Side-chain replacements in a nanobody designed against pilin FimA

The target is the P pilus assembly protein, pilin FimA, from Enterobacterales.

Target sequence: MFFNKKNLTVLFIATGLGFSGVAMSATNAQITVTGNIATATCDLIVSNTNIDLGTFISSDIKAAGVIAGSTRAFDMSLSNCSKAFDGKDSKFIQMHAKGTALATNTALFNNIDKGTVGVEVTADGKPVKPNSTIPLESIKTVAQNGSAVIPMTVALNSTMLQPGSQRIEAPITFSVSYE

Starting nanobody, numbered sequentially along the chain: QVQLQESGGGLVQPGSSLRLSCAASGFTFSDYIMHWVRQAPGKGPEWVSIILSDGSGANYATSVKGRFSISRDNPSKTLYLQMNSLRPEDSAVYYCARDRRKLPRARVWNEENHYRGQGTQVTVSS

Structure prediction before any mutation:
């Protein structure tokens, strides 16, 4: 298990419906360290590398969508950028989130096969899809020796009402880059 | 009422160490990300260091990395900056700064986005 100051992997573990009622003790928190050498990047740190979204009962899930009570917020900080970000030419810092997509809804993260529930991620108020990039539009400039904080949320999102018993595990690697 | 009070500055020679303290009151200290910033005469504010609300992660400006260490003691509501191997260019007024309470959008630190104390002077001179 490694933490990299330039790239940070956050493991999201949630016990699925009908499981023993104990979140899997995430003794195997998966932390993937990656880097991006395309342009410029920054160090990333998060306030929590293991987030337990809780256990929810299938019969209480009355609709597809975000499972009520499952949303958790955390912060991601960026600093020590390889060069100052000046925001010229309508450019933005880009955030990339690497992870396994839920087969039944590719906007959600889930590393477990055949699941019907996944993890929904937002950064800077915008949805983040597996293996995609979003602009961090609220960050207009960052000095090379500056810092920024990015508000993040994660939640369980069911593709169906009353999903079957399942475990949800979503290791996600975040990175940033800009021109 | 939010209050931040820095202390521990002084006049020292190059290569010396200093430890700055910041006493916080008037808010739930353990809920906030904290920063150290500094401002040299005739210059704008410079971000120095960040520490996450639970102390689990910290980072530093490249100019001080390896020499400075940020820490916090949430029970005593105190933020610290250990400064080693001080250089003349580290001379500045040092401020502890509270990051704003979470907003739905990303923010860079700046004067508008944080609450800071009155500062403590650090002077490194041979």

All the structures and binding outcomes below are computational predictions, computed by a model rather than measured.

The first mutant changes D to F at position 99, in the nanobody's CDR3, and it is favored by the calculation. The original aspartate only grazes target V149, whereas the phenylalanine packs against it. A carboxylate has little to offer a valine side chain and is costly to shield from water, so the likely benefit is that a nonpolar ring now covers a nonpolar spot. F99 is carried forward, and this becomes the best design so far.

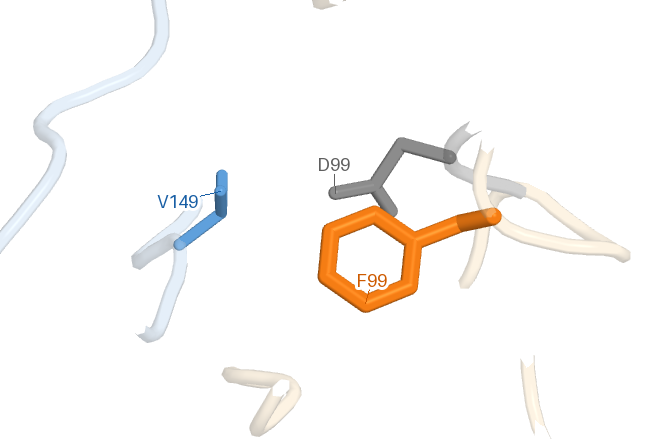
D to F at position 99 beside target V149, with the old side chain in gray, the new one in orange and the target in blue. Dashes in these pictures mark polar contacts in a single prediction; the description keeps to bonds found in a majority of the models.

Combining I to L at position 50 with P to L at position 104 leaves the prediction essentially unchanged. In CDR2, I50 sits loosely near target I45, S77, S147 and V149, and leucine settles against S77. In CDR3, P104 skims target D124, G125 and P151, while leucine skims only P151. Elsewhere, binder N59 gains packing with target S79 but loses its hydrogen bond to target D43, and binder L103 comes to rest on target V149. These small shifts may simply cancel. Neither replacement is kept.

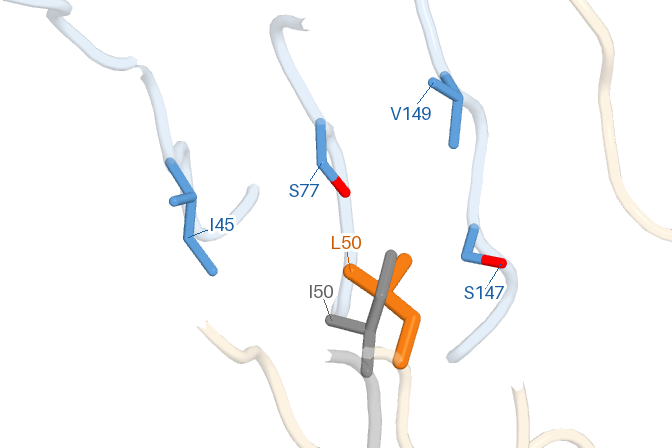
I to L at position 50, with target I45, S77, S147 and V149.

A to S at position 106 gives a large predicted loss. This CDR3 alanine nestles among target D124, I139 and I150 and makes a backbone hydrogen bond to D124. With serine, the calculation cannot place the nanobody reliably, so there are no new contacts to read. Serine adds just a hydroxyl, which suggests that the site is tight, or that a polar group is unwelcome beside the target's isoleucines.

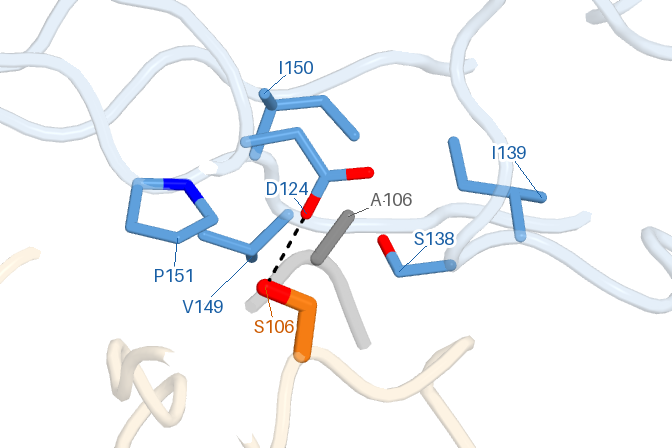
A to S at position 106, among target residues including D124, I139 and I150.

F to W at position 99 is disfavored by the calculation. Tryptophan lies against target V149 as phenylalanine does, but binder I33 loses its packing with that same valine, and binder V108 loses its packing with target I139. The larger ring probably disturbs its neighbors. A replacement can preserve its own contact and still cost others, so it pays to look beyond the changed residue.

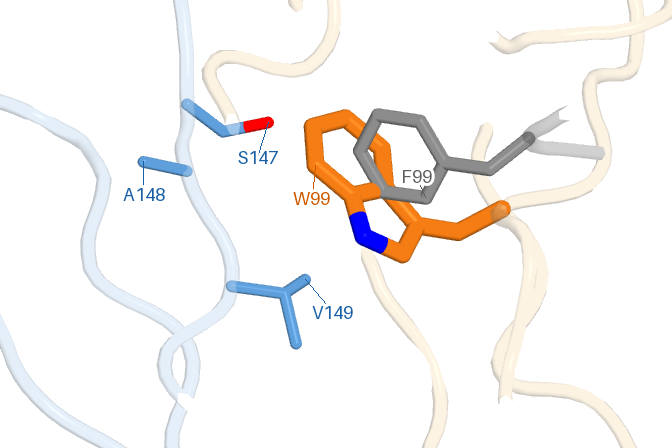
F to W at position 99, with target S147, A148 and V149.

The next mutant pairs I to N at position 50 with A to I at position 106, and it is strongly disfavored. No dependable bound structure emerges. Asparagine puts an amide where binder I50 lightly meets a partly nonpolar surface, including target I45 and V149. Isoleucine puts a branched side chain where only a methyl group sat against target I139 and I150. Either could be harmful, and this mutant cannot separate them.

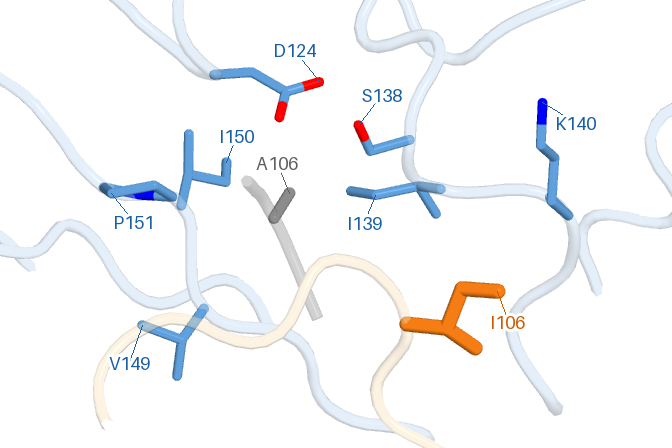
A to I at position 106, overlaid on the earlier design's pose, with target residues including D124, I139 and I150.

Changing V to N at position 108 brings a large predicted loss. In the best design so far, this CDR3 valine rests on target I139 and A148, both nonpolar. The mutant's placement is too uncertain to assign contacts. Asparagine is close to valine in size, so polarity is the more plausible problem: its amide would give up water with no hydrogen bonds available from those side chains.

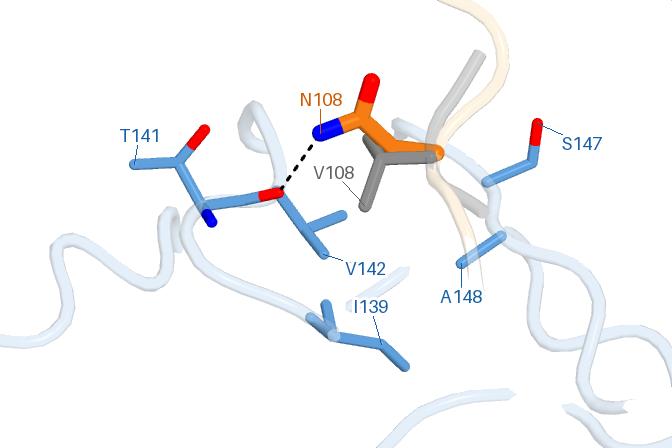
V to N at position 108, with target I139, T141, V142, S147 and A148.

A to W at position 106 is heavily disfavored by the calculation. The snug fit of alanine against target D124, I139 and I150 gives way to a complex that cannot be modelled with confidence. Serine and tryptophan each do badly alone here despite their very different chemistry, and isoleucine does badly as part of a pair. The simplest reading of all three is that there is little room for more than a methyl group.

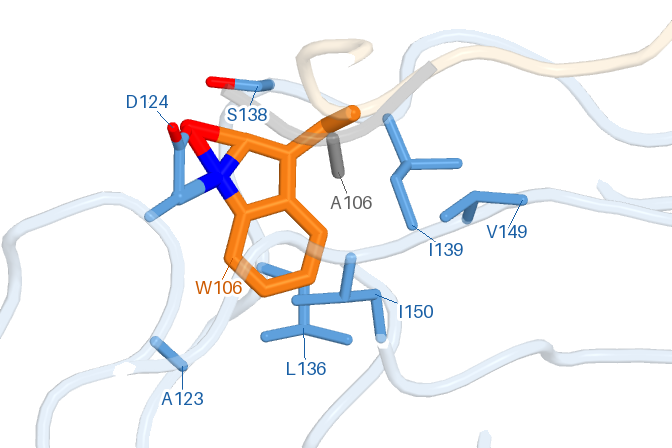
A to W at position 106, among target residues including D124, L136, I139 and I150.

I to H at position 33, together with V to I at position 108, yields a predicted loss. Beforehand, I33 in CDR1 lies against target D75 and V149, and binder V108 against target I139 and A148. Afterward, the binding arrangement is unresolved. Histidine could in principle interact with the aspartate, but it is a more polar partner for the valine, while isoleucine at 108 stays nonpolar and adds bulk. Which replacement matters more is unknown.

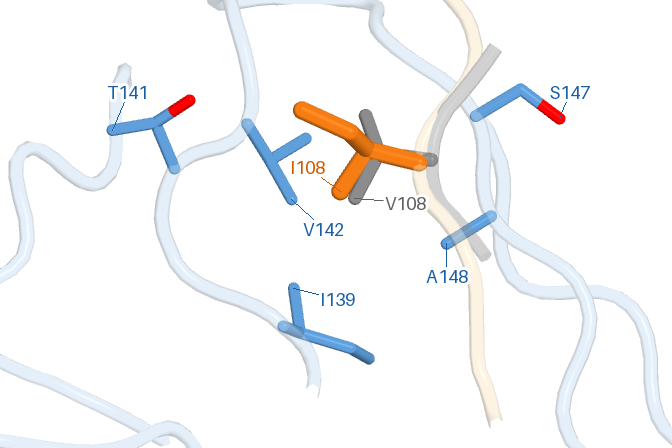
V to I at position 108, with target I139, T141, V142, S147 and A148.

A mutant carrying L to T at position 52 and P to Y at position 104 is also disfavored. Binder L52, in CDR2, covers target I45, V46 and S47, whereas binder P104 makes only glancing contact. The calculation offers no trustworthy view of the new residues at the interface. The shorter, more polar threonine may cover that stretch less well, and exchanging proline for tyrosine may alter the CDR3 loop, but both ideas are inferences.

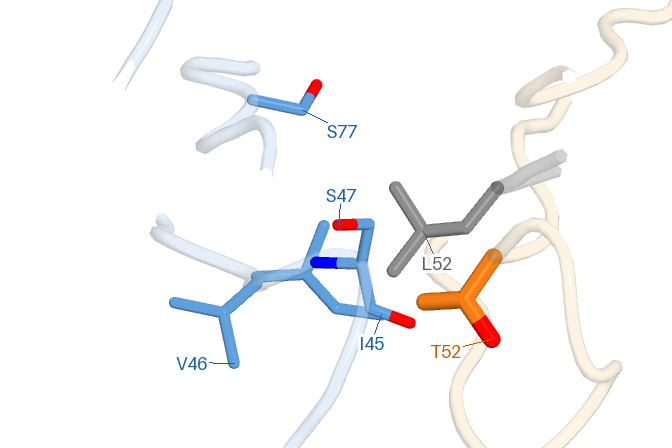
L to T at position 52, with target I45, V46, S47 and S77.

With I to N at position 50 and F to L at position 99, the predicted loss is large. Both original residues face target V149, I50 loosely and F99 closely, so the pair may strip nonpolar cover from a shared patch. There is no reliable mutant complex to check this against. Both mutants containing N50 fare very poorly, which casts suspicion on asparagine, although each also carries another replacement.

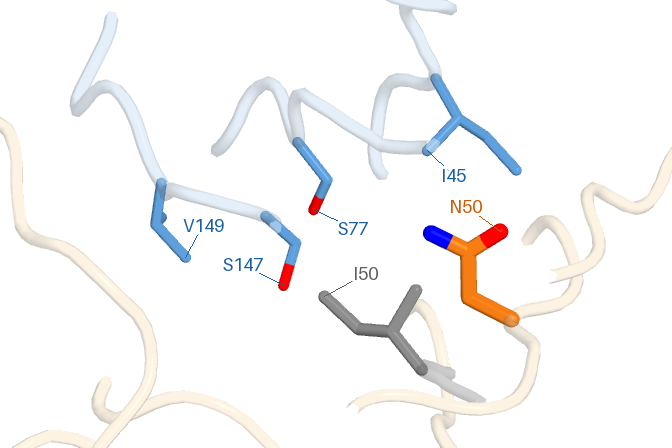
I to N at position 50, with target I45, S77, S147 and V149.

V to Q at position 108 is strongly disfavored by the calculation. Valine's contacts with target I139 and A148 have no readable counterpart, because the mutant finds no convincing position on the target. Glutamine is longer and more flexible than asparagine, yet it too does badly. Together, the two amides suggest that this position needs a nonpolar side chain and that extra reach is no substitute.

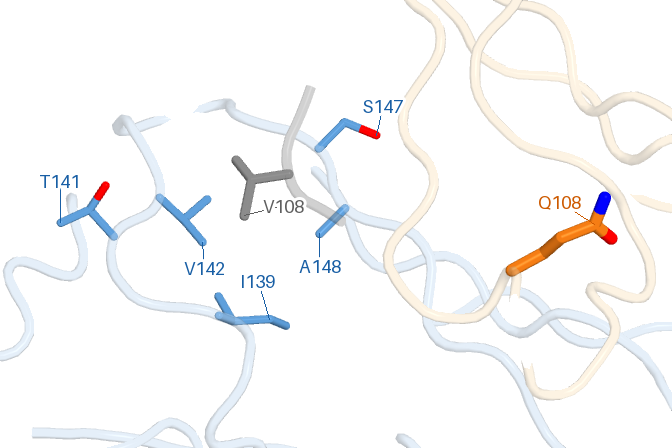
V to Q at position 108, overlaid on the earlier design's pose, with target residues including I139, V142 and A148.

L to D at position 103 produces a large predicted loss. This CDR3 leucine only brushes target P151, and the aspartate mutant cannot be placed with any certainty, so direct contacts do not explain the size of the effect. Leucine may help organize the loop, or a negative charge may be unwelcome in a loop that approaches target D75 and D124. A residue with little target contact is not necessarily free to change.

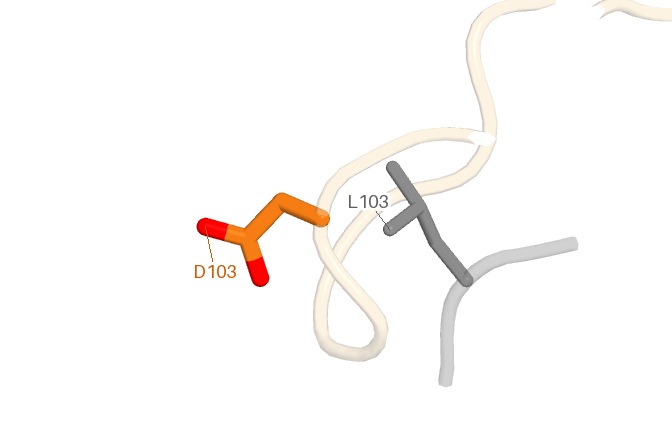
L to D at position 103, overlaid on the earlier design's pose, with no target residue near enough to draw.

P to K at position 104 gives a predicted gain. Proline lightly touches target D124, G125 and P151, and lysine retains only a faint contact with P151. Next door, however, binder L103 now packs against target V149. Releasing proline's backbone constraint may let the loop adjust, but the same L103 contact appears in the earlier L104 double mutant without a net benefit. Positive charge near target D124 might also help, though no salt bridge is seen, so the contacts explain this only in part. K104 joins F99 in the best design so far.

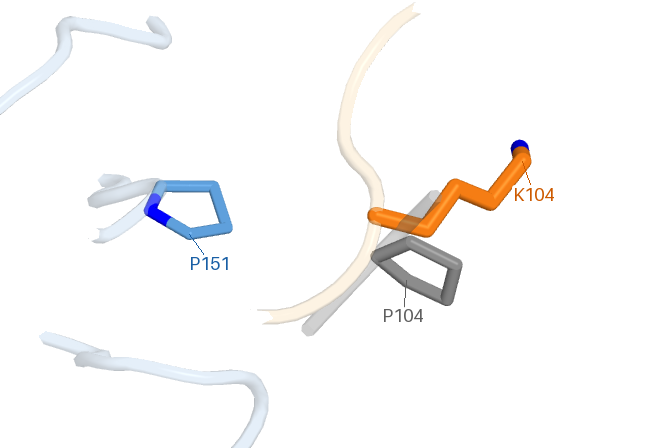
P to K at position 104, beside target P151.

A to W at position 58, combined with F to A at position 99, is disfavored by the calculation. Despite its size, tryptophan in CDR2 makes only the marginal contact with target I45 that alanine makes. At 99, the packing against target V149 disappears, leaving no steady contact. Binder W109 also loses its packing with target S147, and the hydrogen bond from binder S56 moves from the backbone of target N48 to that of S47. Removing the F99 ring is a plausible cause, but the pair does not isolate it.

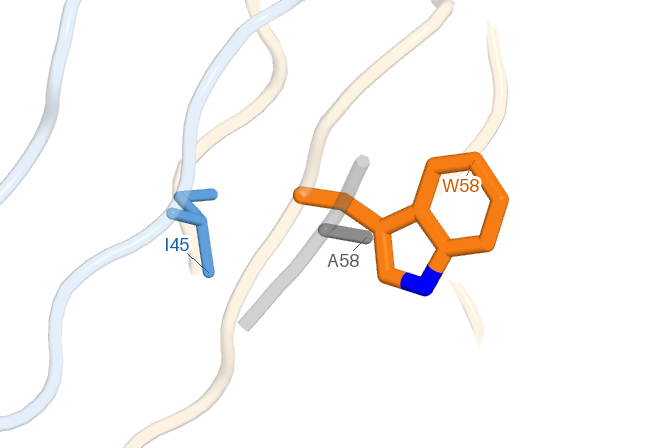
A to W at position 58, beside target I45.

The mutant with L to F at position 52 and L to P at position 103 is favored by the calculation. Phenylalanine keeps leucine's contacts with target I45, V46 and S47 and extends to D75 and S77, so its flat ring spans two target strands. Proline gives up the packing of binder L103 against target V149 and just grazes P151. Elsewhere, binder W47 gains packing with target G146, binder R105 meets target S138, and binder S56 switches its hydrogen bond from the backbone of target N48 to S47. Binder N59 loses its hydrogen bond to target D43, and binder A106 its packing with target D124. Broader coverage by F52 is an appealing explanation, but proline could also help by stiffening CDR3. Both replacements are carried into the best design so far.

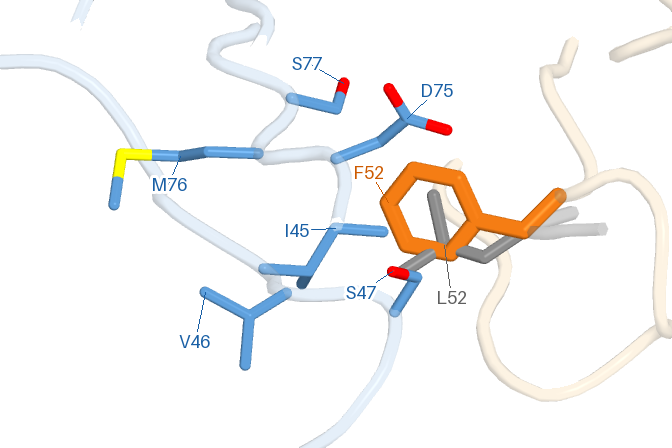
L to F at position 52, with target I45, V46, S47, D75, M76 and S77.

R to D at position 105 plus R to Y at position 107 results in a predicted loss. R105 lies against target S138, whereas aspartate only skirts target V149 and P151. Tyrosine preserves the backbone-to-backbone hydrogen bond from position 107 to target V149 and adds packing there, but binder F99 loses its hold on that valine. Binder W109 also loses packing with target G146 and S147, while binder A106 and V108 regain it with target D124 and I139, respectively. Tyrosine may compete with F99, or the much less positive loop may suit the nearby target aspartates poorly. Both arginines stay.

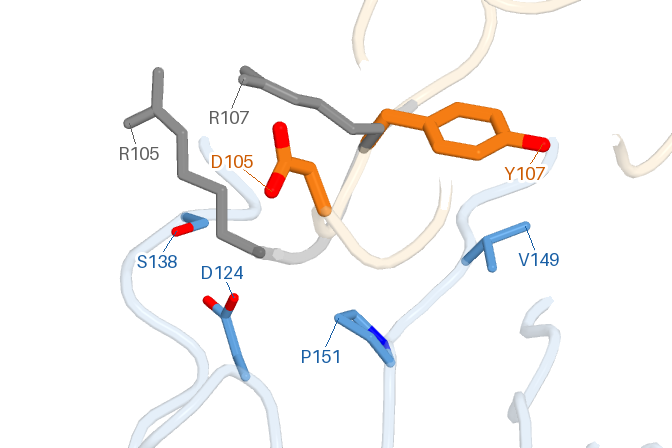
R to D at position 105 and R to Y at position 107, with target D124, S138, V149 and P151.

N to F at position 59 is strongly disfavored by the calculation. This CDR2 asparagine hydrogen bonds to target S79, and phenylalanine instead lies across target I45, S77, L78 and S79. The salt bridge between binder K65 and target D43 is lost, as is the packing of binder R105 with target S138 and of binder W109 with target G146. Binder A106 and V108 again pick up target D124 and I139. The added packing apparently cannot repay the loss of a hydrogen bond and a charge pair at this polar part of the interface.

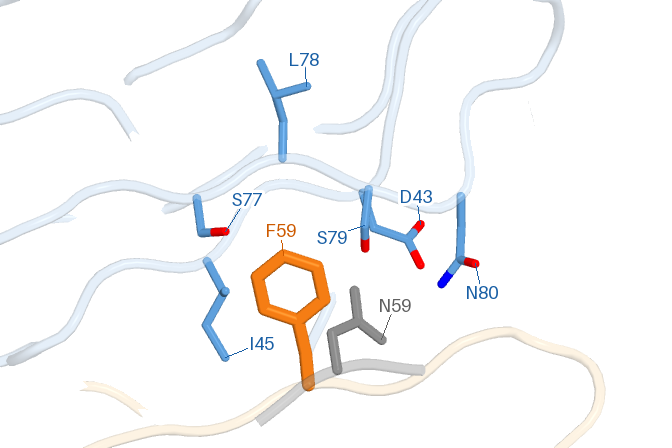
N to F at position 59, with target D43, I45, S77, L78, S79 and N80.

F to W at position 99, now in the presence of F52, P103 and K104, gives a predicted loss. Either ring packs against target V149. With tryptophan, binder R105 and W109 lose their packing with target S138 and G146, respectively, while binder A106 and V108 gain it with target D124 and I139. The affected neighbors differ from those in the earlier W99 mutant, but both cases fit the idea that the bigger ring shifts CDR3 unhelpfully. F99 is retained.

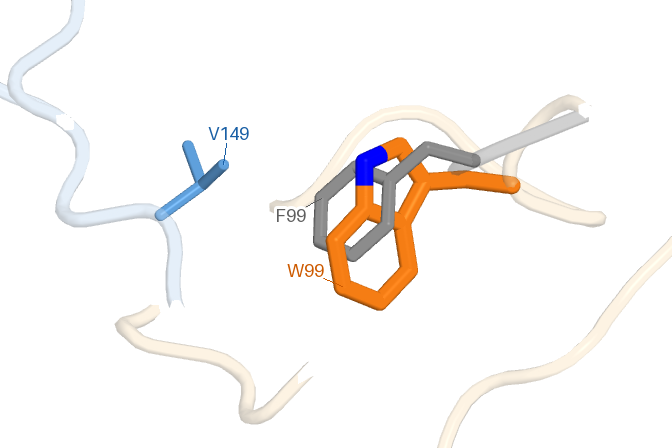
F to W at position 99, beside target V149.

The best design overall carries L to F at position 52, D to F at position 99, L to P at position 103 and P to K at position 104. It shows a large predicted gain over the starting nanobody, with moderate confidence in the modelled interface.

Its sequence is: QVQLQESGGGLVQPGSSLRLSCAASGFTFSDYIMHWVRQAPGKGPEWVSIIFSDGSGANYATSVKGRFSISRDNPSKTLYLQMNSLRPEDSAVYYCARFRRKPKRARVWNEENHYRGQGTQVTVSS

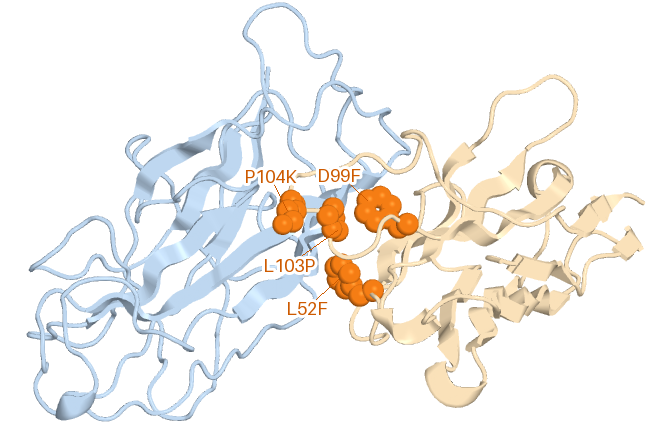
The whole final complex, with the target in pale blue, the nanobody in pale orange and the side chains that differ from the start as orange spheres.

For this target, the predictions favor a binder whose CDR3 pairs with a target strand, through backbone hydrogen bonds from R107 and W109 to target V149 and S147, and surrounds that pairing with nonpolar side chains of suitable size. That means phenylalanine at binder position 99, sharing target V149 with binder I33, and alanine at 106 against target I139 and I150. It also means valine at 108, which rests on target V142 in the final model. Phenylalanine at 52, bridging two target strands, is favored together with proline at 103, and lysine is preferred to proline at 104 despite making little contact.

The polar side of the site is predicted to favor polar partners: binder N59 for target S79 and binder K65 for target D43. Framework residues support them, with backbone hydrogen bonds linking Y60 and T62 to target N80, and W47 lying against target S79 and N145 through S147. The calculations argue against enlarging binder position 106, amides at 108, aspartate at 103, tryptophan at 99 and phenylalanine at 59. Asparagine at 50 and the removal of the arginines at 105 and 107 also look unfavorable, although that evidence comes only from paired replacements.